Client: A loop valine with acidic neighbours marks this site on the target, a phosphopantetheine attachment site protein from Actinomycetes.

The target sequence is: MTGMDVRTGDPGLREQVESLVVLATGRAVSVDDLRGCGGSLDVAGVNSIAYINLIEALDRQFHVVVDPERDAEALSQVDGIVGLIRSAGVVDGQDRT

The starting antibody Fv is: VH: QVQLQESGPGLVKPSETLSLTCTVSGFSGIILRMHWVRQAPGKGLEWLGVIYHDGSTSYNTPFTSRLTISVDTSKNQFSLKLSSVTAADTAVYYCARAYFTRFDHWGQGTLVTVSS VL: EIVLTQSPDFQSVTPKEKVTITCRASQSVRDNLHWYQQKPDQSPKLLIKHATTLVSGIPSRFSGSGSGTDFTLTINSLEAEDAATYYCQQRFRSLSTFGQGTKLEIK

Structure prediction before any mutation:
Amino acid sequence: MTGMDVRTGDPGLREQVESLVVLATGRAVSVDDLRGCGGSLDVAGVNSIAYINLIEALDRQFHVVVDPERDAEALSQVDGIVGLIRSAGVVDGQDRT
Amino acid sequence: QVQLQESGPGLVKPSETLSLTCTVSGFSGIILRMHWVRQAPGKGLEWLGVIYHDGSTSYNTPFTSRLTISVDTSKNQFSLKLSSVTAADTAVYYCARAYFTRFDHWGQGTLVTVSS
Amino acid sequence: EIVLTQSPDFQSVTPKEKVTITCRASQSVRDNLHWYQQKPDQSPKLLIKHATTLVSGIPSRFSGSGSGTDFTLTINSLEAEDAATYYCQQRFRSLSTFGQGTKLEIK
Repeated sequence: MTGMDVRTGDPGLREQVESLVVLATGRAVSVDDLRGCGGSLDVAGVNSIAYINLIEALDRQFHVVVDPERDAEALSQVDGIVGLIRSAGVVDGQDRT
Repeated sequence: QVQLQESGPGLVKPSETLSLTCTVSGFSGIILRMHWVRQAPGKGLEWLGVIYHDGSTSYNTPFTSRLTISVDTSKNQFSLKLSSVTAADTAVYYCARAYFTRFDHWGQGTLVTVSS
Repeated sequence: EIVLTQSPDFQSVTPKEKVTITCRASQSVRDNLHWYQQKPDQSPKLLIKHATTLVSGIPSRFSGSGSGTDFTLTINSLEAEDAATYYCQQRFRSLSTFGQGTKLEIK
């Protein structure tokens, strides 16, 4: 039953986050730029407007509410954003909706 | 400073639709999201829902069939419609801006009475 | 849904007393728990953000403590103007919910 574990054939969470960052910048920053900057959004040139777009996209797509006062360090790194999404508890293998 | 102002009819008949507008002033940027909260007389605060600047919404479960929140980004106006109202919908209605996890700006609120 | 339960629902208090209000979350919200004051006929006003951080302009007699599921709002020396209803609120990772409120009245 291939439909039961469709996520094994989908882009990994890291790649999904990279795509969201790219879209949040209006594609001014590429996936290659992010990877070349070690996953640092600041070093790759993500600006304030793009950060706002990214925060909204995380809320809409992953239902992750980001608090810049508590999550600023994590939000500035691709791996940090992955960590925020995983910490939301929706992806622990139990659906409590 | 950001100012939020709710407006609409103060009296609505049972079974009709309650319709409110929240106008944002003192702010020239994009409002990312707007929340609606209500408070029945003598009761606590009840979160109704949120609208994002792209028009997507999330509603509190009891209201999913009756509530519509919308936005006109050209006017910085947010609207709430609640259909099939009863006396239980009598409340002060607030629009509120969230700073991510918390509500840091509230309108003055507008009382809507549902009465024959 | 994360349910917030406040205690007590109502308390009659004397000026200069120390007042404690509790809020319990049905699951951990870490420190994403905020406190609001609402005086009669007014909009709610944010008092404390992130469980413990006093908002600018709020008197120092207010303080907050706790994390995870158990939170406390304290008024160390009650003033008559503190007669109000107090709410805890969370928007941890998803939907926002409020506690049912705690009403403080002056004796």

How do they meet?

Consultant: VH faces the target helix bearing E56, D59 and R60, while VL covers the stretch from that valine, V65, to D71. Numbering is sequential along each chain, and residues without a VH or VL label are the target's. The structures and binding effects, however plausible, are predictions rather than measurements.

Client: Is binding enhanced by VH T101S?

Consultant: No, it is predicted to be essentially unaltered, so the start remains our baseline. This CDR-H3 threonine only grazes V65 and D67, and serine still brushes V65, so the lost methyl seems to matter little.

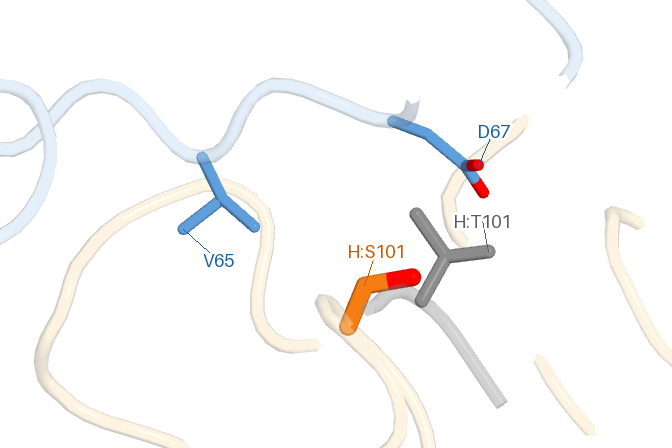
VH T101S beside target V65 and D67, with the old side chain gray, the new one orange and target residues blue. These views use one predicted model apiece and draw its polar contacts as dashes; the text follows the consensus of the predictions, so the two can differ.

Client: How would you describe the impact of VL R30L/R91I?

Consultant: Negative, by prediction, so both arginines stay. VL R30 has no stable contact, but VL R91 forms a salt bridge with D59 and rests against V65. Losing that bridge is a plausible cause, though the mutations come together and the variant cannot be placed reliably.

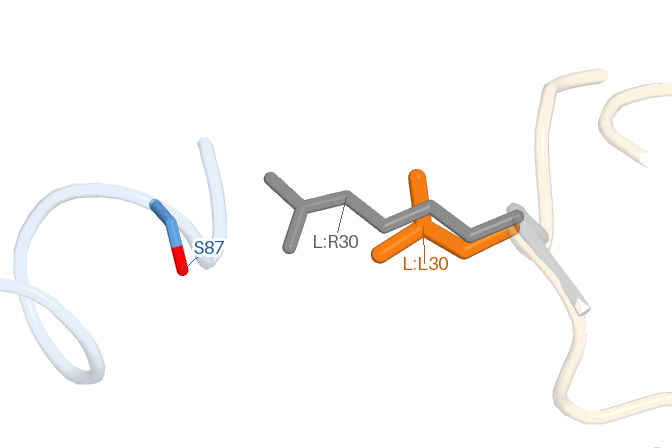
VL R30L near target S87, with the variant laid onto the earlier design's pose.

Client: Where does VH Y52T stand relative to the baseline?

Consultant: Behind it in predicted binding, so tyrosine stays. Its ring, in CDR-H2, lies against E56 and D59, and it hydrogen-bonds to D59. Threonine is probably too short to do the same, although the variant's binding geometry is uncertain.

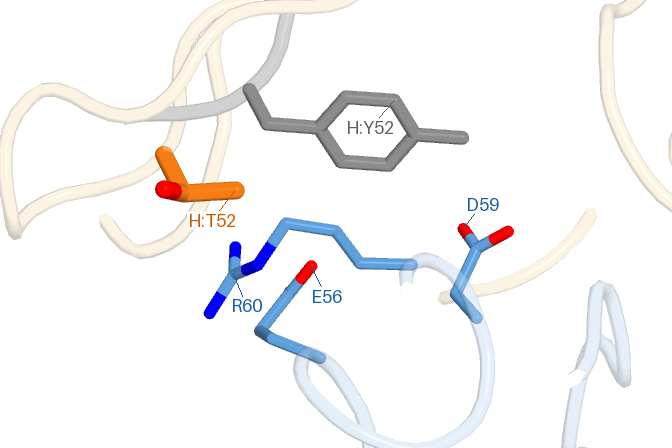
VH Y52T with target E56, D59 and R60.

Client: Does VH S58N enhance binding?

Consultant: Yes, it is predicted to, and it becomes the baseline. Serine has no lasting contact, and asparagine just reaches H63. Elsewhere, VL F92 gains a backbone hydrogen bond with V65 and packing against A88, and VH T101 settles on V65, while VL H50 loses its hydrogen bond to R70. The benefit may be indirect.

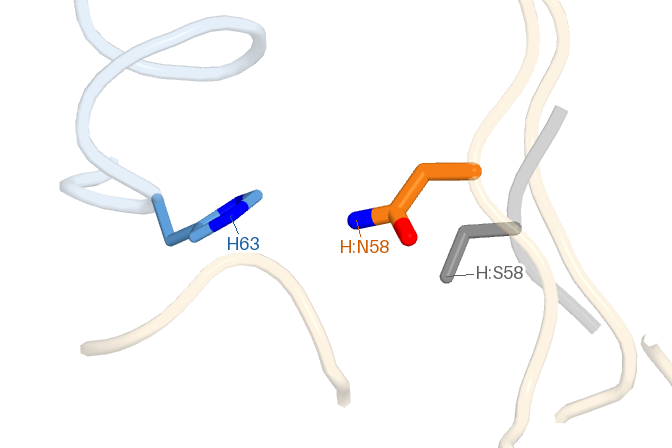
VH S58N beside target H63.

Client: What is the impact of VH R102D?

Consultant: Strongly negative in the prediction, so it is dropped. The CDR-H3 arginine forms salt bridges with D67 and E69. Aspartate would put a negative charge beside both acids, which probably repels them, and no dependable complex emerges.

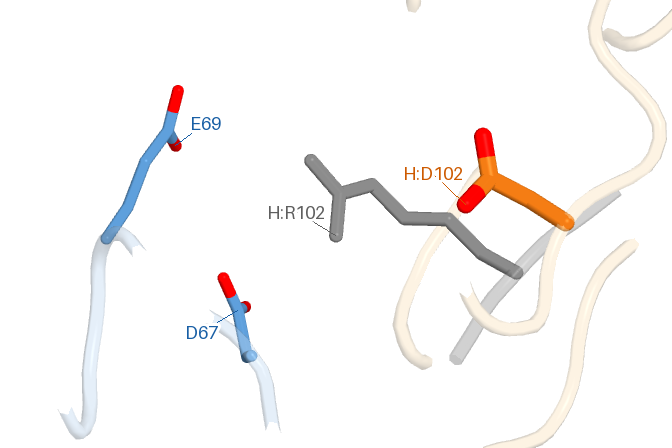
VH R102D with target D67 and E69.

Client: Where does VL F92L stand?

Consultant: Ahead in predicted binding, and it is carried forward. Leucine keeps this CDR-L3 position's backbone bond to V65 and its packing against A88, but gives up S87. The ring appears unnecessary, though the contacts do not explain the gain.

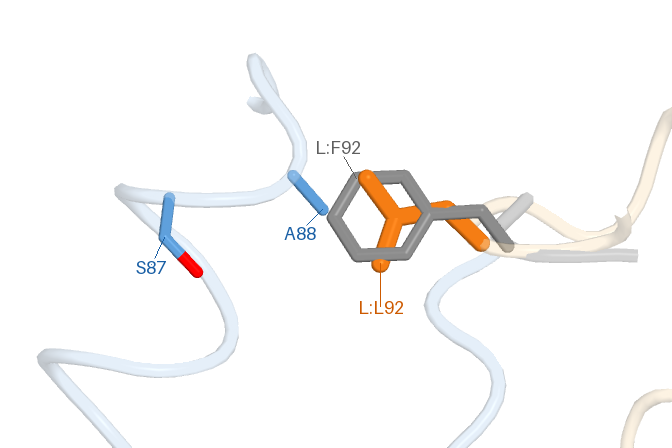
VL F92L beside target S87 and A88.

Client: Is binding enhanced by VL N32Y?

Consultant: No, computed binding is about the same, so the baseline stands. Asparagine has no persistent contact, whereas tyrosine reaches from CDR-L1 to lie against D67 and R70 and hydrogen-bond to D71. Added contacts do not guarantee an advantage.

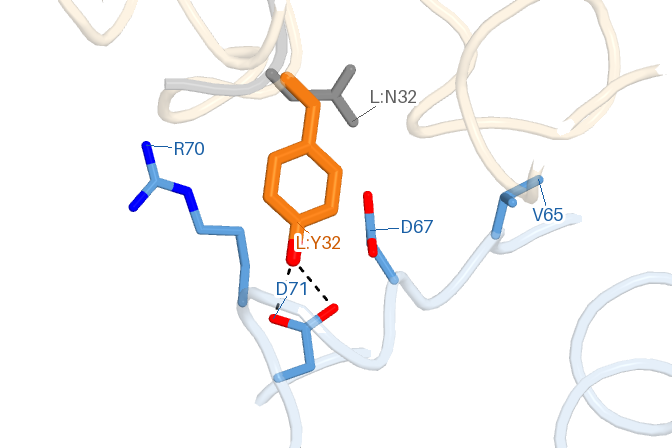
VL N32Y with target V65, D67, R70 and D71.

Client: How would you describe the effect of VH Y99N?

Consultant: Positive, by prediction, and it joins the baseline. Both side chains only skim E69, but nearby VH T101 gains packing against D67. Removing the bulky ring may let CDR-H3 settle differently.

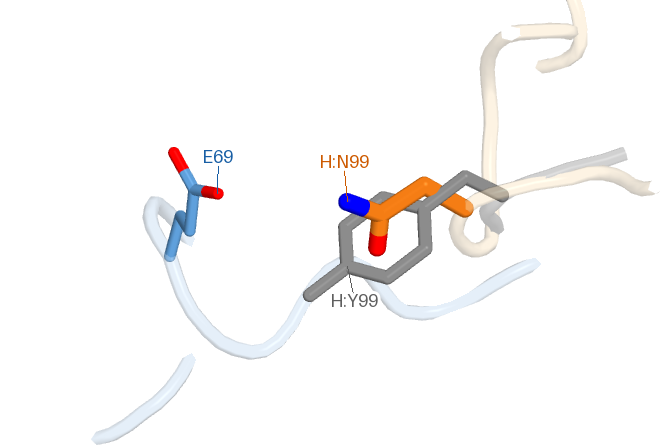
VH Y99N near target E69.

Client: How does VH H53S/T101S compare with the baseline?

Consultant: It is predicted to be ahead, and both mutations are kept. VH S53 hydrogen-bonds to E56 as histidine does, trading ring packing for a backbone hydrogen bond. VH S101 gives up threonine's packing and its bond to D67, while VH F100 gains contact with D67, VL D31 leans on R70, and VL R93 pairs with D95. VH T101S alone is neutral in the starting design, but the background differs, so the credit is uncertain.

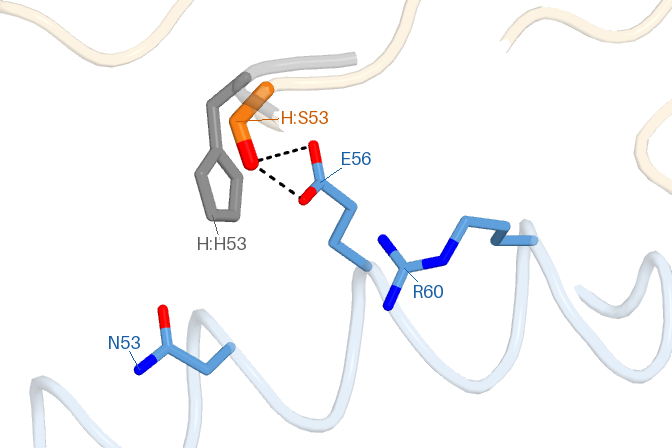
VH H53S with target N53, E56 and R60.

Client: Does VL V55E enhance binding?

Consultant: No, predicted binding is essentially unaltered, and valine stays. Neither residue at this CDR-L2 position steadily touches the target, so the new charge has no evident partner there.

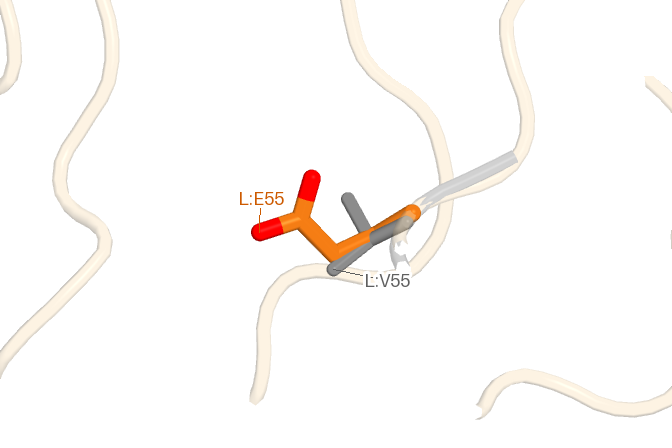
VL V55E, with no target residue close enough to be drawn.

Client: What is the impact of VH R102N/VL N32Y?

Consultant: Positive in the prediction, making this the baseline. VH N102 abandons the salt bridges to D67 and E69. VL Y32 lies along V65, V66 and D67, hydrogen-bonding to D71 and the backbone of D67. That tyrosine is neutral by itself on an earlier baseline, so the gain may depend on the combination. The bridges are evidently dispensable here, which suggests that aspartate's problem at VH 102 is its charge.

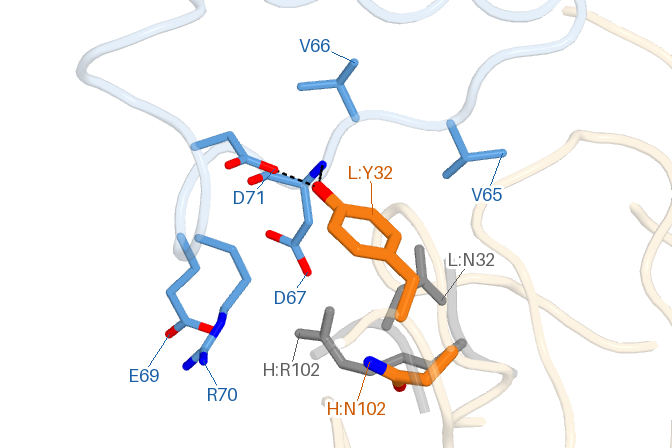
VH R102N/VL N32Y with target V65, V66, D67, E69, R70 and D71.

Client: Where does VL Y32V/R91V stand?

Consultant: Far behind in predicted binding, so it is set aside. Valine can supply neither tyrosine's side-chain hydrogen bonds nor arginine's salt bridge to D59, and both original residues cover V65. With no trustworthy arrangement of the complex and both changed at once, the loss cannot be apportioned.

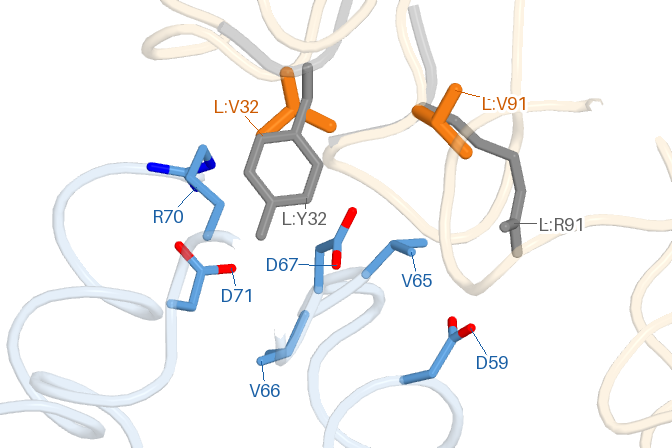
VL Y32V/R91V with target D59, V65, V66, D67, R70 and D71.

Client: Is binding enhanced by VH S53R/VL Y32N?

Consultant: No, it is predicted to be greatly diminished, and the baseline holds. VH R53 gains a salt bridge with E56 and a hydrogen bond to target N53, but VL N32 merely brushes V65, losing tyrosine's packing and hydrogen bonds. That loss may outweigh the new contacts, or the bulky arginine may carry its own cost.

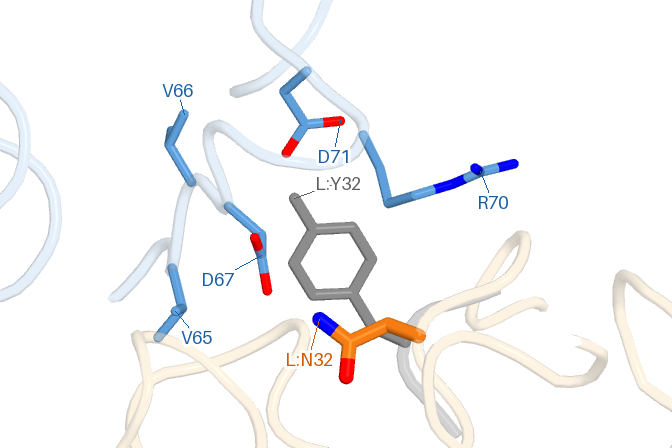
VL Y32N with target V65, V66, D67, R70 and D71.

Client: How would you describe the impact of VH R33N?

Consultant: Negligible, by prediction, so arginine stays. From CDR-H1 it forms salt bridges with E56 and D59, whereas asparagine hardly reaches D59. The contacts do not explain this tolerance, though the cost of stripping water from charges can offset a salt bridge's benefit.

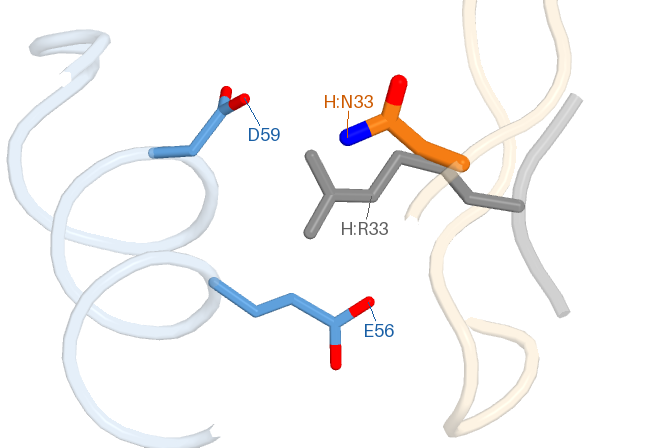
VH R33N beside target E56 and D59.

Client: Where does VL L92W stand against the baseline?

Consultant: Level with it in predicted binding, and leucine remains. Tryptophan keeps the V65 backbone bond and the A88 contact and adds V64, while VL Y32 loses its packing against V65. These changes may cancel.

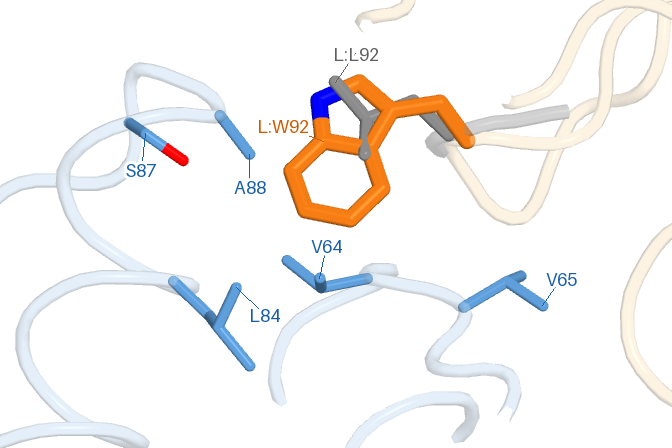
VL L92W with target V64, V65, L84, S87 and A88.

Client: Does VL R30N enhance binding?

Consultant: No, expected binding is essentially unchanged, so it is not adopted. In this baseline the arginine forms a salt bridge with D71, and asparagine has no regular contact. That bridge appears to contribute little.

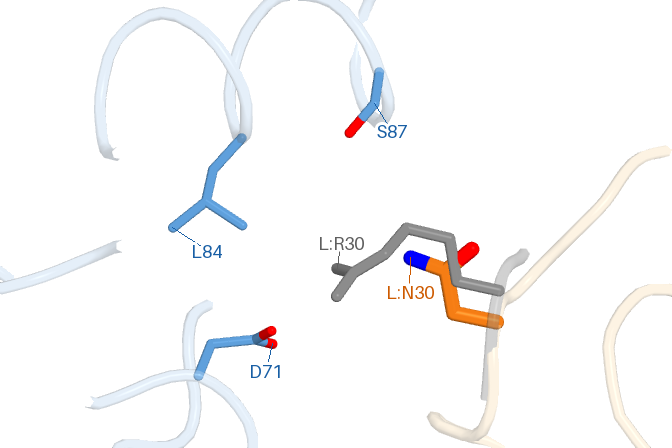
VL R30N with target D71, L84 and S87.

Client: Which design is best overall?

Consultant: The one with VH H53S/S58N/Y99N/T101S/R102N and VL N32Y/F92L. It is predicted to bind far better than the start, with a confidently modelled interface.

Its sequence is: VH: QVQLQESGPGLVKPSETLSLTCTVSGFSGIILRMHWVRQAPGKGLEWLGVIYSDGSTNYNTPFTSRLTISVDTSKNQFSLKLSSVTAADTAVYYCARANFSNFDHWGQGTLVTVSS VL: EIVLTQSPDFQSVTPKEKVTITCRASQSVRDYLHWYQQKPDQSPKLLIKHATTLVSGIPSRFSGSGSGTDFTLTINSLEAEDAATYYCQQRLRSLSTFGQGTKLEIK

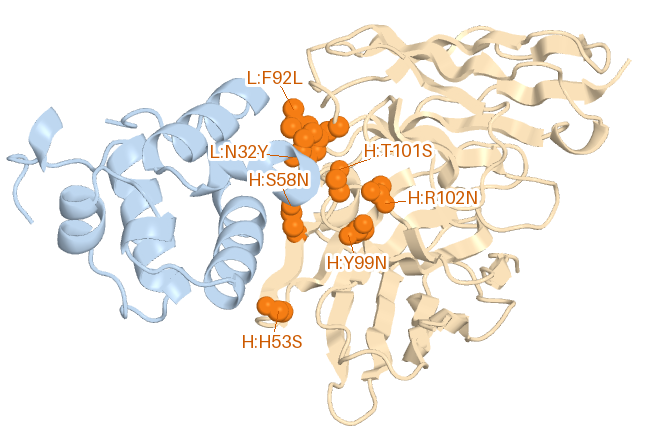
The whole final complex, with the target pale blue, the binder pale orange and side chains that differ from the start as orange spheres.

Client: So what does this target want from a binder?

Consultant: Along the helix, the predictions favor tyrosine at VH 52, packing and hydrogen-bonding at D59, and probably a small polar residue at VH 53 facing E56. VH F100 covers I52, I55 and P68, while VH D54, VL D31 and VL K49 pair with R60, R70 and E69 respectively, although no variant tests these.

Around V65, they favor tyrosine at VL 32 together with neutral asparagine at VH 102, and arginine at VL 91 reaching D59, all on evidence from paired mutations. Leucine suffices at VL 92, where the backbone makes the hydrogen bond. Asparagines at VH 58 and VH 99 seem to help indirectly, and the salt bridges from VH R33 and VL R30 each look optional. The predictions argue against an acid at VH 102 facing D67 and E69, a short side chain at VH 52, and combinations that strip away VL Y32 or VL R91.